The target is a glycosyltransferase family 2 protein from Bacillota.

Target sequence: MVKFSIIIPVYNLEDYLYRCLESVLNQDYNDFEIILINDGSDDNSLNIIEEFKNQYSSKIKVISQVNQGVSSARNKGLQEAEGEYIIFIDGDDYIDSNHLSNILEYIGKSKNSFILNSLFVETGETTWVIPKASKNYDCSFYGTLMNILDNHRYQGFLFNKIFSNSVIKSNELKFKENLYYAEDTEFVIRYLLECKRENRI

Starting minibinder sequence: MSKKEHFILVMDYLVESFEEILEEFREDEGMNEKAEKIIEFLREQRKNNNFSSFLKKYSDEDSLEANIDKFKDYMKKFIESLEKQ

Folding the sequences together gives this model.
């Protein structure tokens, strides 16, 4: 079992996808798989996907579907994921070379704060980590819930979080495919609920 | 689905999810009277008022995102007002 499953939905991203995949493959940590969901692209995206699949066949899994939207693509990626932790990356974004090793360091240091260790906020060329609770009290979790309501801090976004695959699988968590907007926020809240129900937080 | 109907759907999912997670924390040590007030507020907004107070702020001239942001801001301000007590 690999440490991370990195799910990347792709729809018509020919101008961005190369940089995204290069940044993931240039990580200073190697125990991961990449799951590319081609959501019915009709530009050069599929050729880029096949180029990387040919070069990195042991790390890259490719699934194609007719265009059904990003939630459907992410759900397909969740079905295929075999890693201990799930990471979502948008195909038009990229990550720093120490992204995975930073996540792993935070996971190893905390026994109560998977939520706080999974909250990395990245905006283009910068990376920051939402501070983890340094003390054992619930206001850090409460503060995280309030930050999910914050419109301008990317707190409900997927790209800055990691998820336990076992929580997702045991609770059959999926994106709501009928939500045109805020589907990521809804998924994050549902994930937190199931983490609490399983006494992980 | 109209933009307003989609807004109501998103609000319904978000409020239900938020209420459920607060219920799980209600009995925990460290969660207290504020969690109960937030839960009561959410239940009142969803069940008895059918989001009518939030719908007064809704505008078809705004994007779906902007209308949802207004809801999020209202929730945040209510919760913050509880911390000042």
């Amino acid at each position: 079992m690999v440490k991370f499953s990195i799910i990347i939905p792709v729809y018509n991203l020919e101008d961005y996808l190369y940089r995204c995949l290069e940044s993931v493959l240039n990580q200073d940590y190697n125990d991961f798989e990449i799951i590319l969901i081609n959501d019915g692209s009709d530009d050069n995206s599929l050729n880029i996907i096949e180029e990387f699949k040919n070069q990195y066949s042991s790390k890259i899994k490719v699934i194609s579907q007719v265009n059904q939207g990003v939630s459907s693509a992410r759900n397909k990626g969740l079905q295929e994921a075999e890693g201990e932790y799930i990471i979502f990356i948008d195909g038009d974004d990229y990550i720093d070379s120490n992204h995975l090793s930073n996540i792993l360091e935070y996971i190893g240091k905390s026994k109560n704060s998977f939520i706080l260790n999974s909250l990395f906020v990245e905006t283009g060329e910068t990376t920051w980590v939402i501070p983890k609770a340094s003390k054992n009290y619930d206001c850090s979790f409460y503060g995280t819930l309030m930050n999910i309501l914050d419109n301008h801090r990317y707190q409900g976004f997927l790209f800055n979080k990691i998820f336990s695959n076992s929580v997702i699988k045991s609770n059959e968590l999926k994106f709501k495919e009928n939500l045109y907007y805020a589907e990521d926020t809804e998924f994050v809240i549902r994930y937190l609920l199931e983490c609490k129900r399983e006494n992980r937080i | 689905m109209s933009k307003k109907e989609h807004f109501i759907l998103v609000m319904d999912y978000l409020v239900e999810s938020f209420e459920e997670i607060l219920e799980e924390f209600r009995e925990d040590e460290g969660m207290n009277e504020k969690a109960e007030k937030i839960i009561e507020f959410l239940r009142e907004q969803r069940k008895n008022n059918n989001f009518s107070s939030f719908l007064k702020k809704y505008s078809d001239e705004d994007s779906l995102e902007a209308n949802i942001d207004k809801f999020k801001d209202y929730m945040k301000k209510f919760i913050e007002s509880l911390e000042k007590q």

All structures and binding changes here are computed predictions, not laboratory measurements.

Consider I to E at position 68 of the binder. Does it raise, lower, or preserve predicted binding? It lowers it. I68, in the binder's fourth helix, rests against target Y181, and the mutant cannot be placed reliably on the target. A charged carboxylate probably suits that aromatic ring less well than a hydrocarbon side chain does. The starting design is kept.

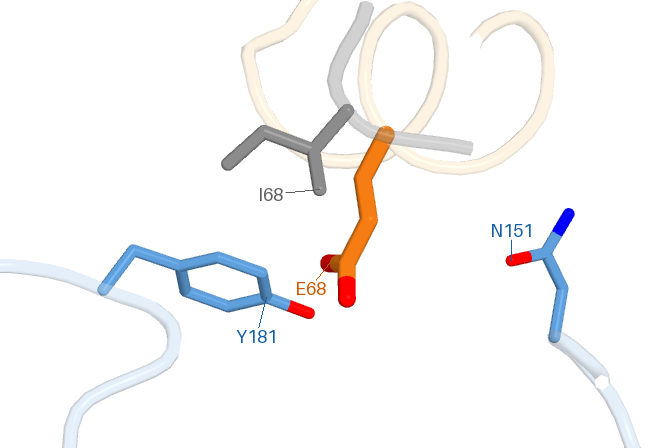
I to E at position 68, overlaid on the earlier pose, with the old side chain gray, the new one orange, and target N151 and Y181 blue. Here and below, any dashes link polar atoms that lie close in one sampled model; some don't hold up in repeat predictions, and the text doesn't count them.

Is the mutant with A to L at position 35 affinity-enhancing, affinity-reducing, or neutral? It is predicted to be strongly affinity-enhancing. A35, in the binder's second helix, has no consistent contact with the target, whereas leucine reaches target F141. The longer side chain likely covers hydrophobic surface that alanine cannot. Elsewhere, binder S17 gains a hydrogen bond to target R190, while binder M31 leaves target Y142. This mutant becomes the best design so far.

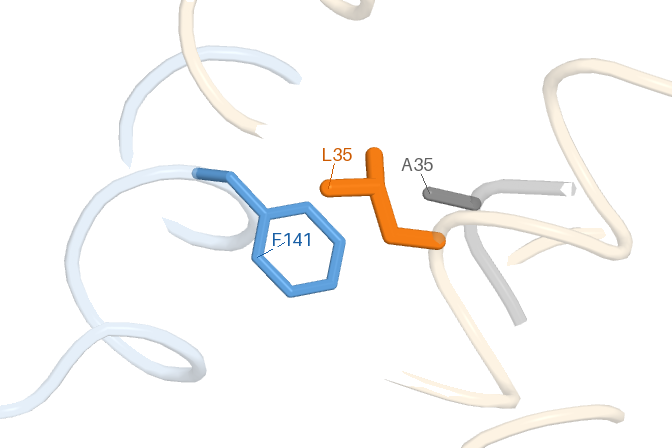
A to L at position 35, with target F141.

Assume F to Y at position 18, E to R at position 24 and E to R at position 80 are introduced together. Is binding predicted to drop? Yes, sharply. In the best design so far, binder F18 sits among target L145, I148, L149 and I189, binder E24 forms a salt bridge with target R197, and binder E80 touches target M146. The mutant has no dependable pose and is dropped. A hydroxyl in a nonpolar patch or a reversed charge could be responsible, but this mutant cannot separate them.

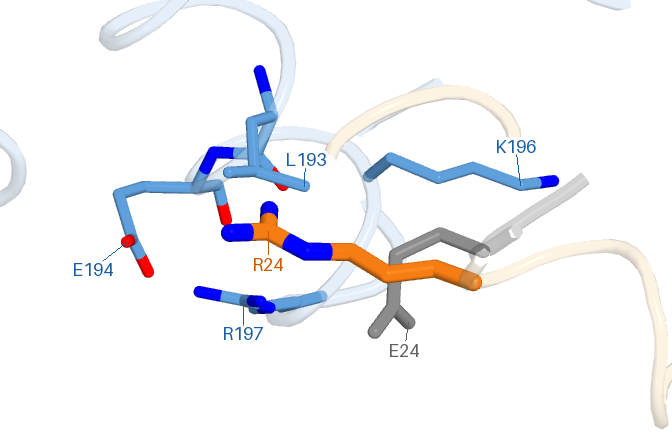
E to R at position 24, overlaid on the earlier pose, with target L193, K196 and R197.

If we swap in L to S at position 64, does the binder hold onto the target any differently? Yes, it is predicted to lose much of its hold. Both side chains touch target Y181 from the fourth helix, but small, polar serine presumably covers the ring less well. Among other shifts, hydrogen bonds to target N178 and R190 disappear. Leucine stays.

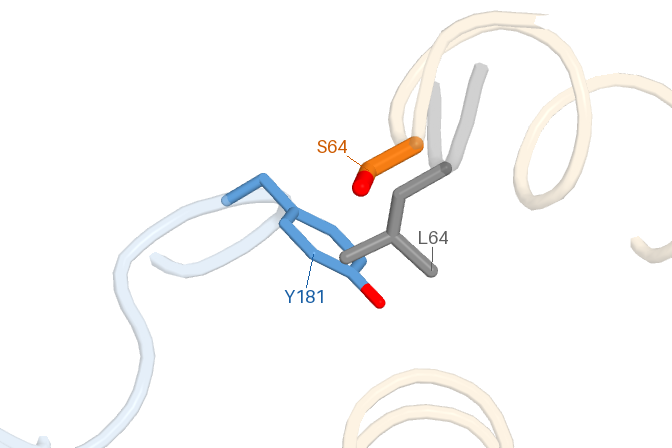
L to S at position 64, with target Y181.

What is the impact of E to R at position 65 on binding strength? Predicted strength falls steeply. Arginine lies against target Y181 just as glutamate does, so the local contact does not explain the result. Farther away, target R190 loses its hydrogen bond with binder S17 and its salt bridge with binder E20, which suggests that the binder sits differently. Glutamate is retained.

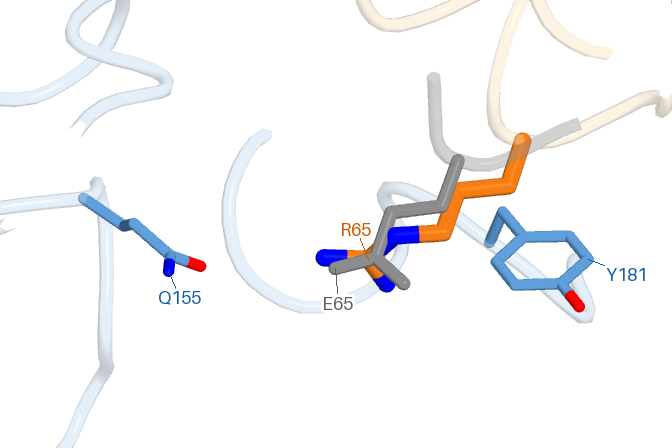
E to R at position 65, with target Q155 and Y181.

Taken together, do E to M at position 20, I to N at position 21 and E to L at position 80 rate as positive, negative, or null for affinity? Strongly negative, by prediction. Binder E20 pairs with target R190, binder I21 nestles against target L192 and L193, and binder E80 meets target M146. The mutant yields no trustworthy complex and is set aside. Losing a salt bridge and putting an amide against leucines are both plausible costs, though neither is isolated.

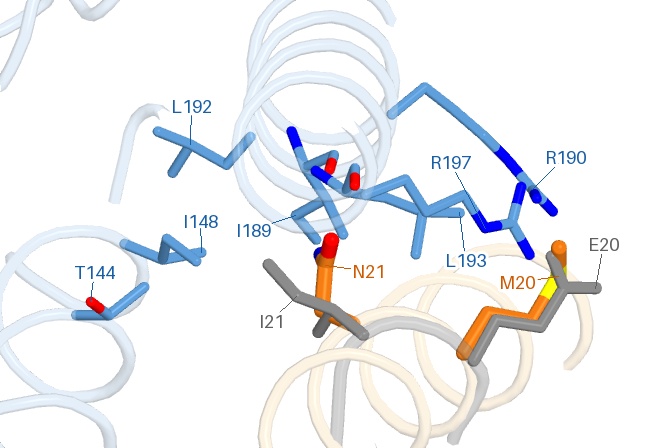
E to M at position 20 and I to N at position 21, overlaid on the earlier pose, with target R190, L192 and L193.

Consider E to R at position 29. Does it raise, lower, or preserve predicted binding? It lowers it greatly. Either residue, at the end of the first helix, touches target Y137. Elsewhere, binder K72 loses its hydrogen bond to target T185, while binder K76 trades contact with target L149 for a salt bridge to target D150. The negative charge at position 29 may matter, but the contacts do not show why. The mutation is discarded.

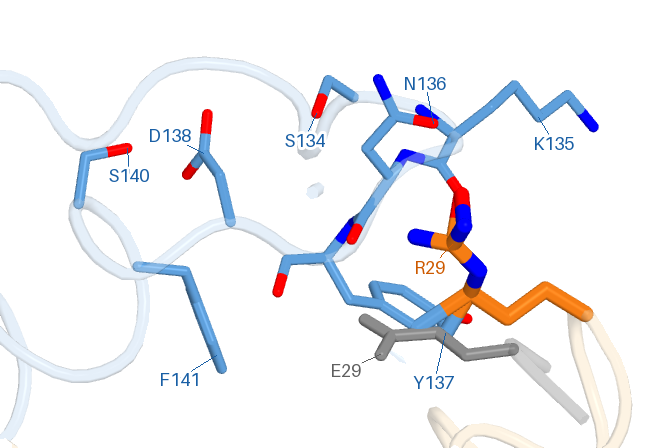
E to R at position 29, with target K135, Y137 and D138.

Is the mutant with N to K at position 32, N to G at position 49 and E to K at position 83 affinity-enhancing, affinity-reducing, or neutral? It is predicted to be severely affinity-reducing. In the binder's loops, N32 only grazes target F141 and N49 has no stable partner, while binder E83 leans on target Y142. No convincing pose emerges for the mutant. Added positive charge or a looser loop might contribute, and none of these mutations is kept.

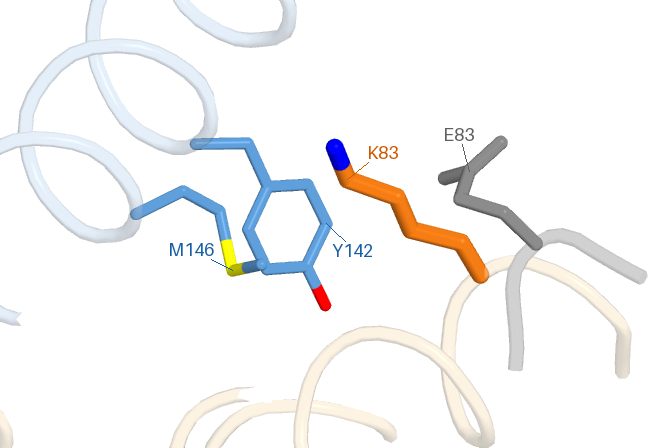
E to K at position 83, with target Y142 and M146.

Assume Y to D at position 13 is introduced. Is binding predicted to drop? Yes, by a wide margin. From the first helix, binder Y13 lies across target K176, N178 and L179 and hydrogen-bonds to N178. With aspartate, the binder's placement becomes uncertain. A short, charged side chain probably cannot replace the ring's broad surface or the hydroxyl's reach, so tyrosine stays.

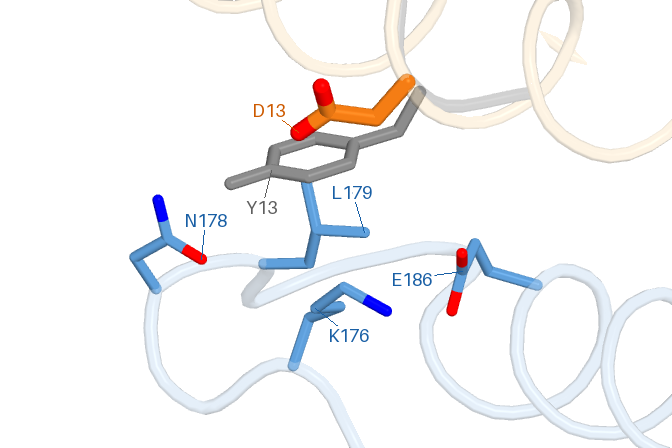
Y to D at position 13, overlaid on the earlier pose, with target K176, N178 and L179.

If we swap in I to G at position 21, does the binder hold on any differently? Yes, its modelled hold is far weaker. Glycine removes the side chain that meets target L192 and L193, and no reliable pose remains. It likely leaves a hydrophobic gap and may also loosen the first helix. The mutant is set aside.

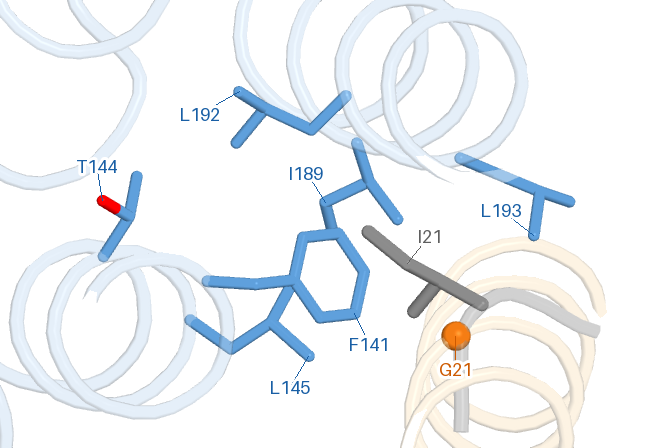
I to G at position 21, with target I189, L192 and L193.

What does E to R at position 24 do to binding strength on its own? Predicted strength decreases greatly. Binder E24 lies against target L193, K196 and R197, forming a salt bridge with the last. Arginine would face two positive side chains, and repulsion may be why the mutant finds no settled position. This mutation could by itself account for the loss in the earlier triple mutant containing it, though that does not clear its companions. Glutamate stays.

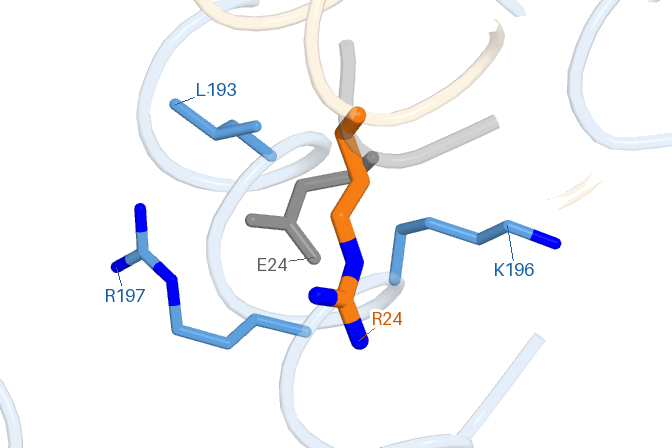
E to R at position 24, with target L193, K196 and R197.

Does M to F at position 75 rate as positive, negative, or null for affinity? Very negative, according to the prediction. Binder M75 touches target L149 from the fourth helix, and the mutant cannot be positioned with confidence. Both residues are hydrophobic, so shape is the likelier problem: a rigid ring may not fit where a flexible chain does. Methionine is kept.

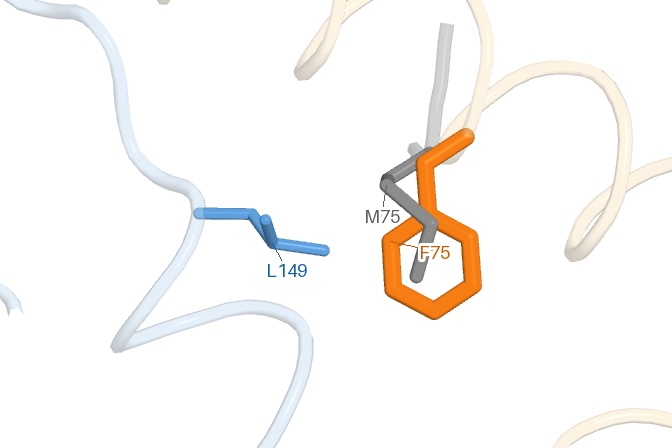
M to F at position 75, overlaid on the earlier pose, with target L149.

Consider F to Y at position 18, K to Y at position 72 and E to N at position 80. Do they raise, lower, or preserve predicted binding? They lower it. Binder Y18 keeps target I189 but loses L145, I148 and L149. Binder Y72 keeps target L149 but gives up N151 and the hydrogen bond to T185, and binder N80 no longer reaches target M146. Every mutated site sheds contacts, so none can be singled out, and the set is dropped.

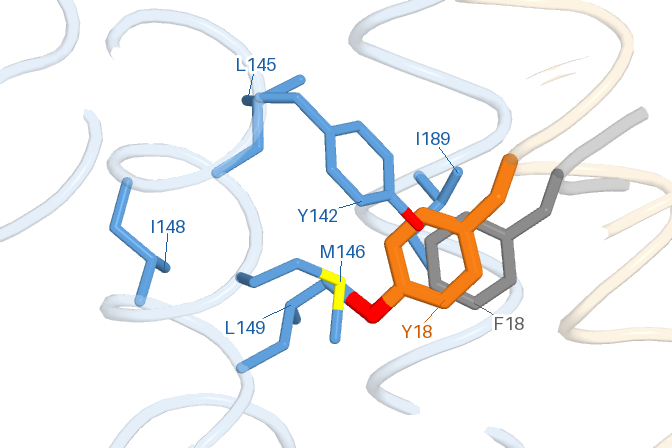
F to Y at position 18, with target L145, I148, L149 and I189.

Is the mutant with E to A at position 29 affinity-enhancing, affinity-reducing, or neutral? It is computed to be strongly affinity-reducing. Alanine loses the contact with target Y137, and binder Y13 loses its hydrogen bond to target N178, although binder L22 and F25 now touch target Y142. Since arginine keeps the Y137 contact and also fares badly, something particular to glutamate seems to matter. Alanine is not adopted.

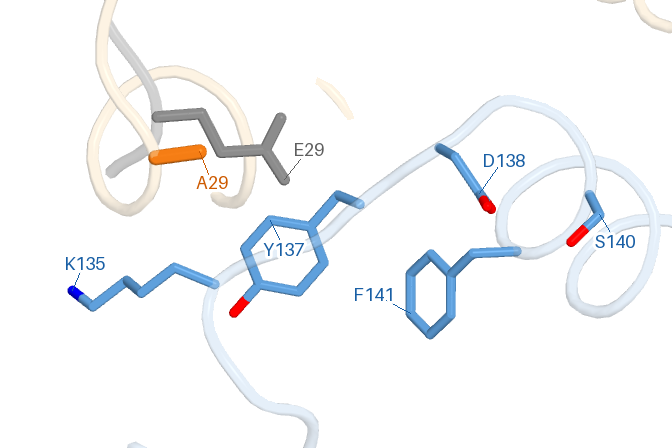
E to A at position 29, with target K135, Y137 and F141.

Assume E to L at position 29 is introduced. Is binding predicted to drop? Yes, heavily. Leucine might seem a natural partner for the ring of target Y137, yet the mutant has no credible pose. Positive, small and hydrophobic replacements all lose, which points to a role for the carboxylate, although no salt bridge is seen. The binder keeps E29.

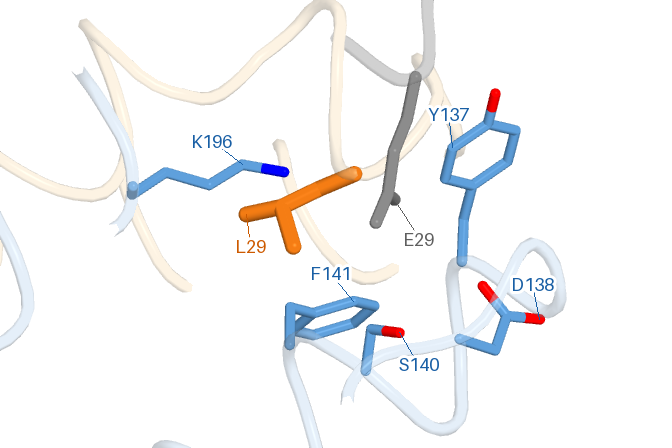
E to L at position 29, overlaid on the earlier pose, with target Y137, F141 and K196.

If we swap in I to L at position 21, does the binder hold on any differently? Yes, it is predicted to hold on better. Leucine keeps target L192 and L193 and adds I189, although binder D28 loses its packing against target K196. Moving the branch away from the backbone probably improves the fit, and leucine also tends to favor helices. This mutant, carrying L21 and L35, is now the best design so far.

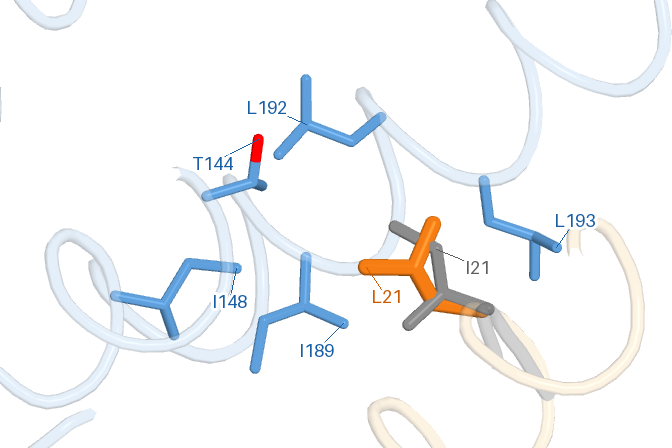
I to L at position 21, with target I189, L192 and L193.

How does L to Q at position 9 affect binding strength? Predicted strength decreases. Binder L9, early in the first helix, touches target L179, while glutamine makes no lasting contact. Binder H6 also loses its hydrogen bond to the backbone of target Y180. A polar amide may be a poorer neighbor for this hydrophobic stretch of target loop, and leucine stays.

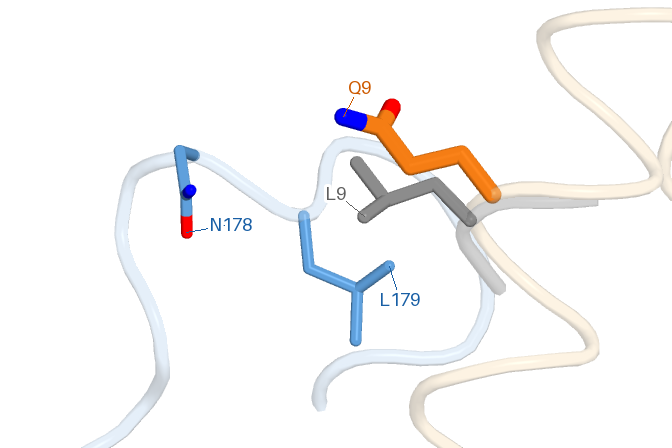
L to Q at position 9, with target N178 and L179.

Do V to T at position 10, F to L at position 18 and I to V at position 68 together rate as positive, negative, or null for affinity? Positive, by prediction. Binder T10 still touches target L179, binder V68 still meets target Y181, and binder L18 keeps target I148 and I189 while releasing L145. Binder D69 gains a hydrogen bond to target Y181, and binder E20 reaches target L193. Smaller side chains may let the helices settle better, but no single mutation earns the credit. The binder's H6 hydrogen bond and L9 contact disappear here too, so neither seems indispensable. All three mutations are kept.

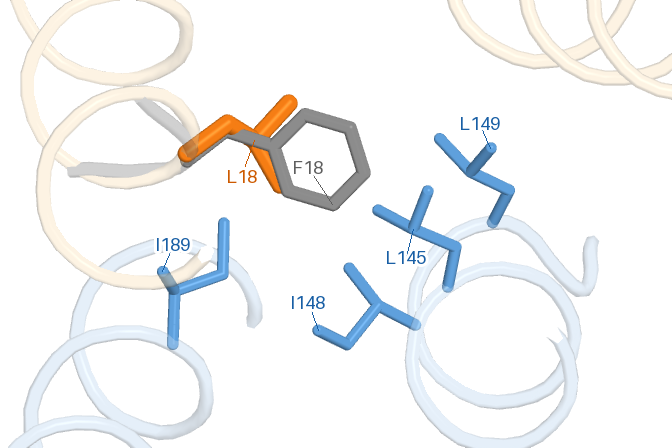
F to L at position 18, with target L145, I148, L149 and I189.

This last mutant is the best overall. It differs from the start by carrying T10, L18, L21, L35 and V68, and it is predicted to bind far better, with a confidently modelled interface.

Final sequence: MSKKEHFILTMDYLVESLEELLEEFREDEGMNEKLEKIIEFLREQRKNNNFSSFLKKYSDEDSLEANVDKFKDYMKKFIESLEKQ

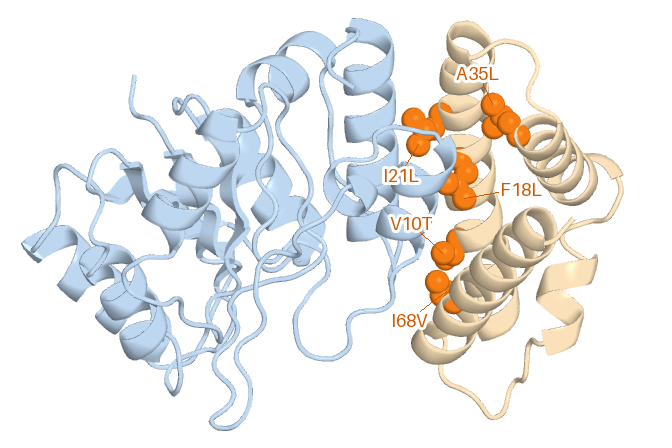
The final complex, with the target pale blue, the binder pale orange, and side chains that differ from the start as orange spheres.

The predictions favor a binder whose first and fourth helices lay well-fitted nonpolar side chains on the target. Binder L18 and L21 cover target I148, I189, L192 and L193, flexible M75 meets target L149, and binder L64 and V68 sit against target Y181. From the second helix, leucine at position 35 extends this surface to target F141 and brings the largest predicted gain.

Around that core, the predictions favor tyrosine at binder position 13 for packing and hydrogen bonding at target N178, and glutamate at position 24 facing target K196 and R197. Binder S17 and E20 supply polar partners for target R190. Glutamate is also preferred to the replacements tried at positions 29 and 65, for less evident reasons. The changes to avoid are arginine at 24, 29 or 65, polar or charged replacements at 9, 64 or 68, loss of side-chain bulk at 13 or 21, and a rigid ring at 75.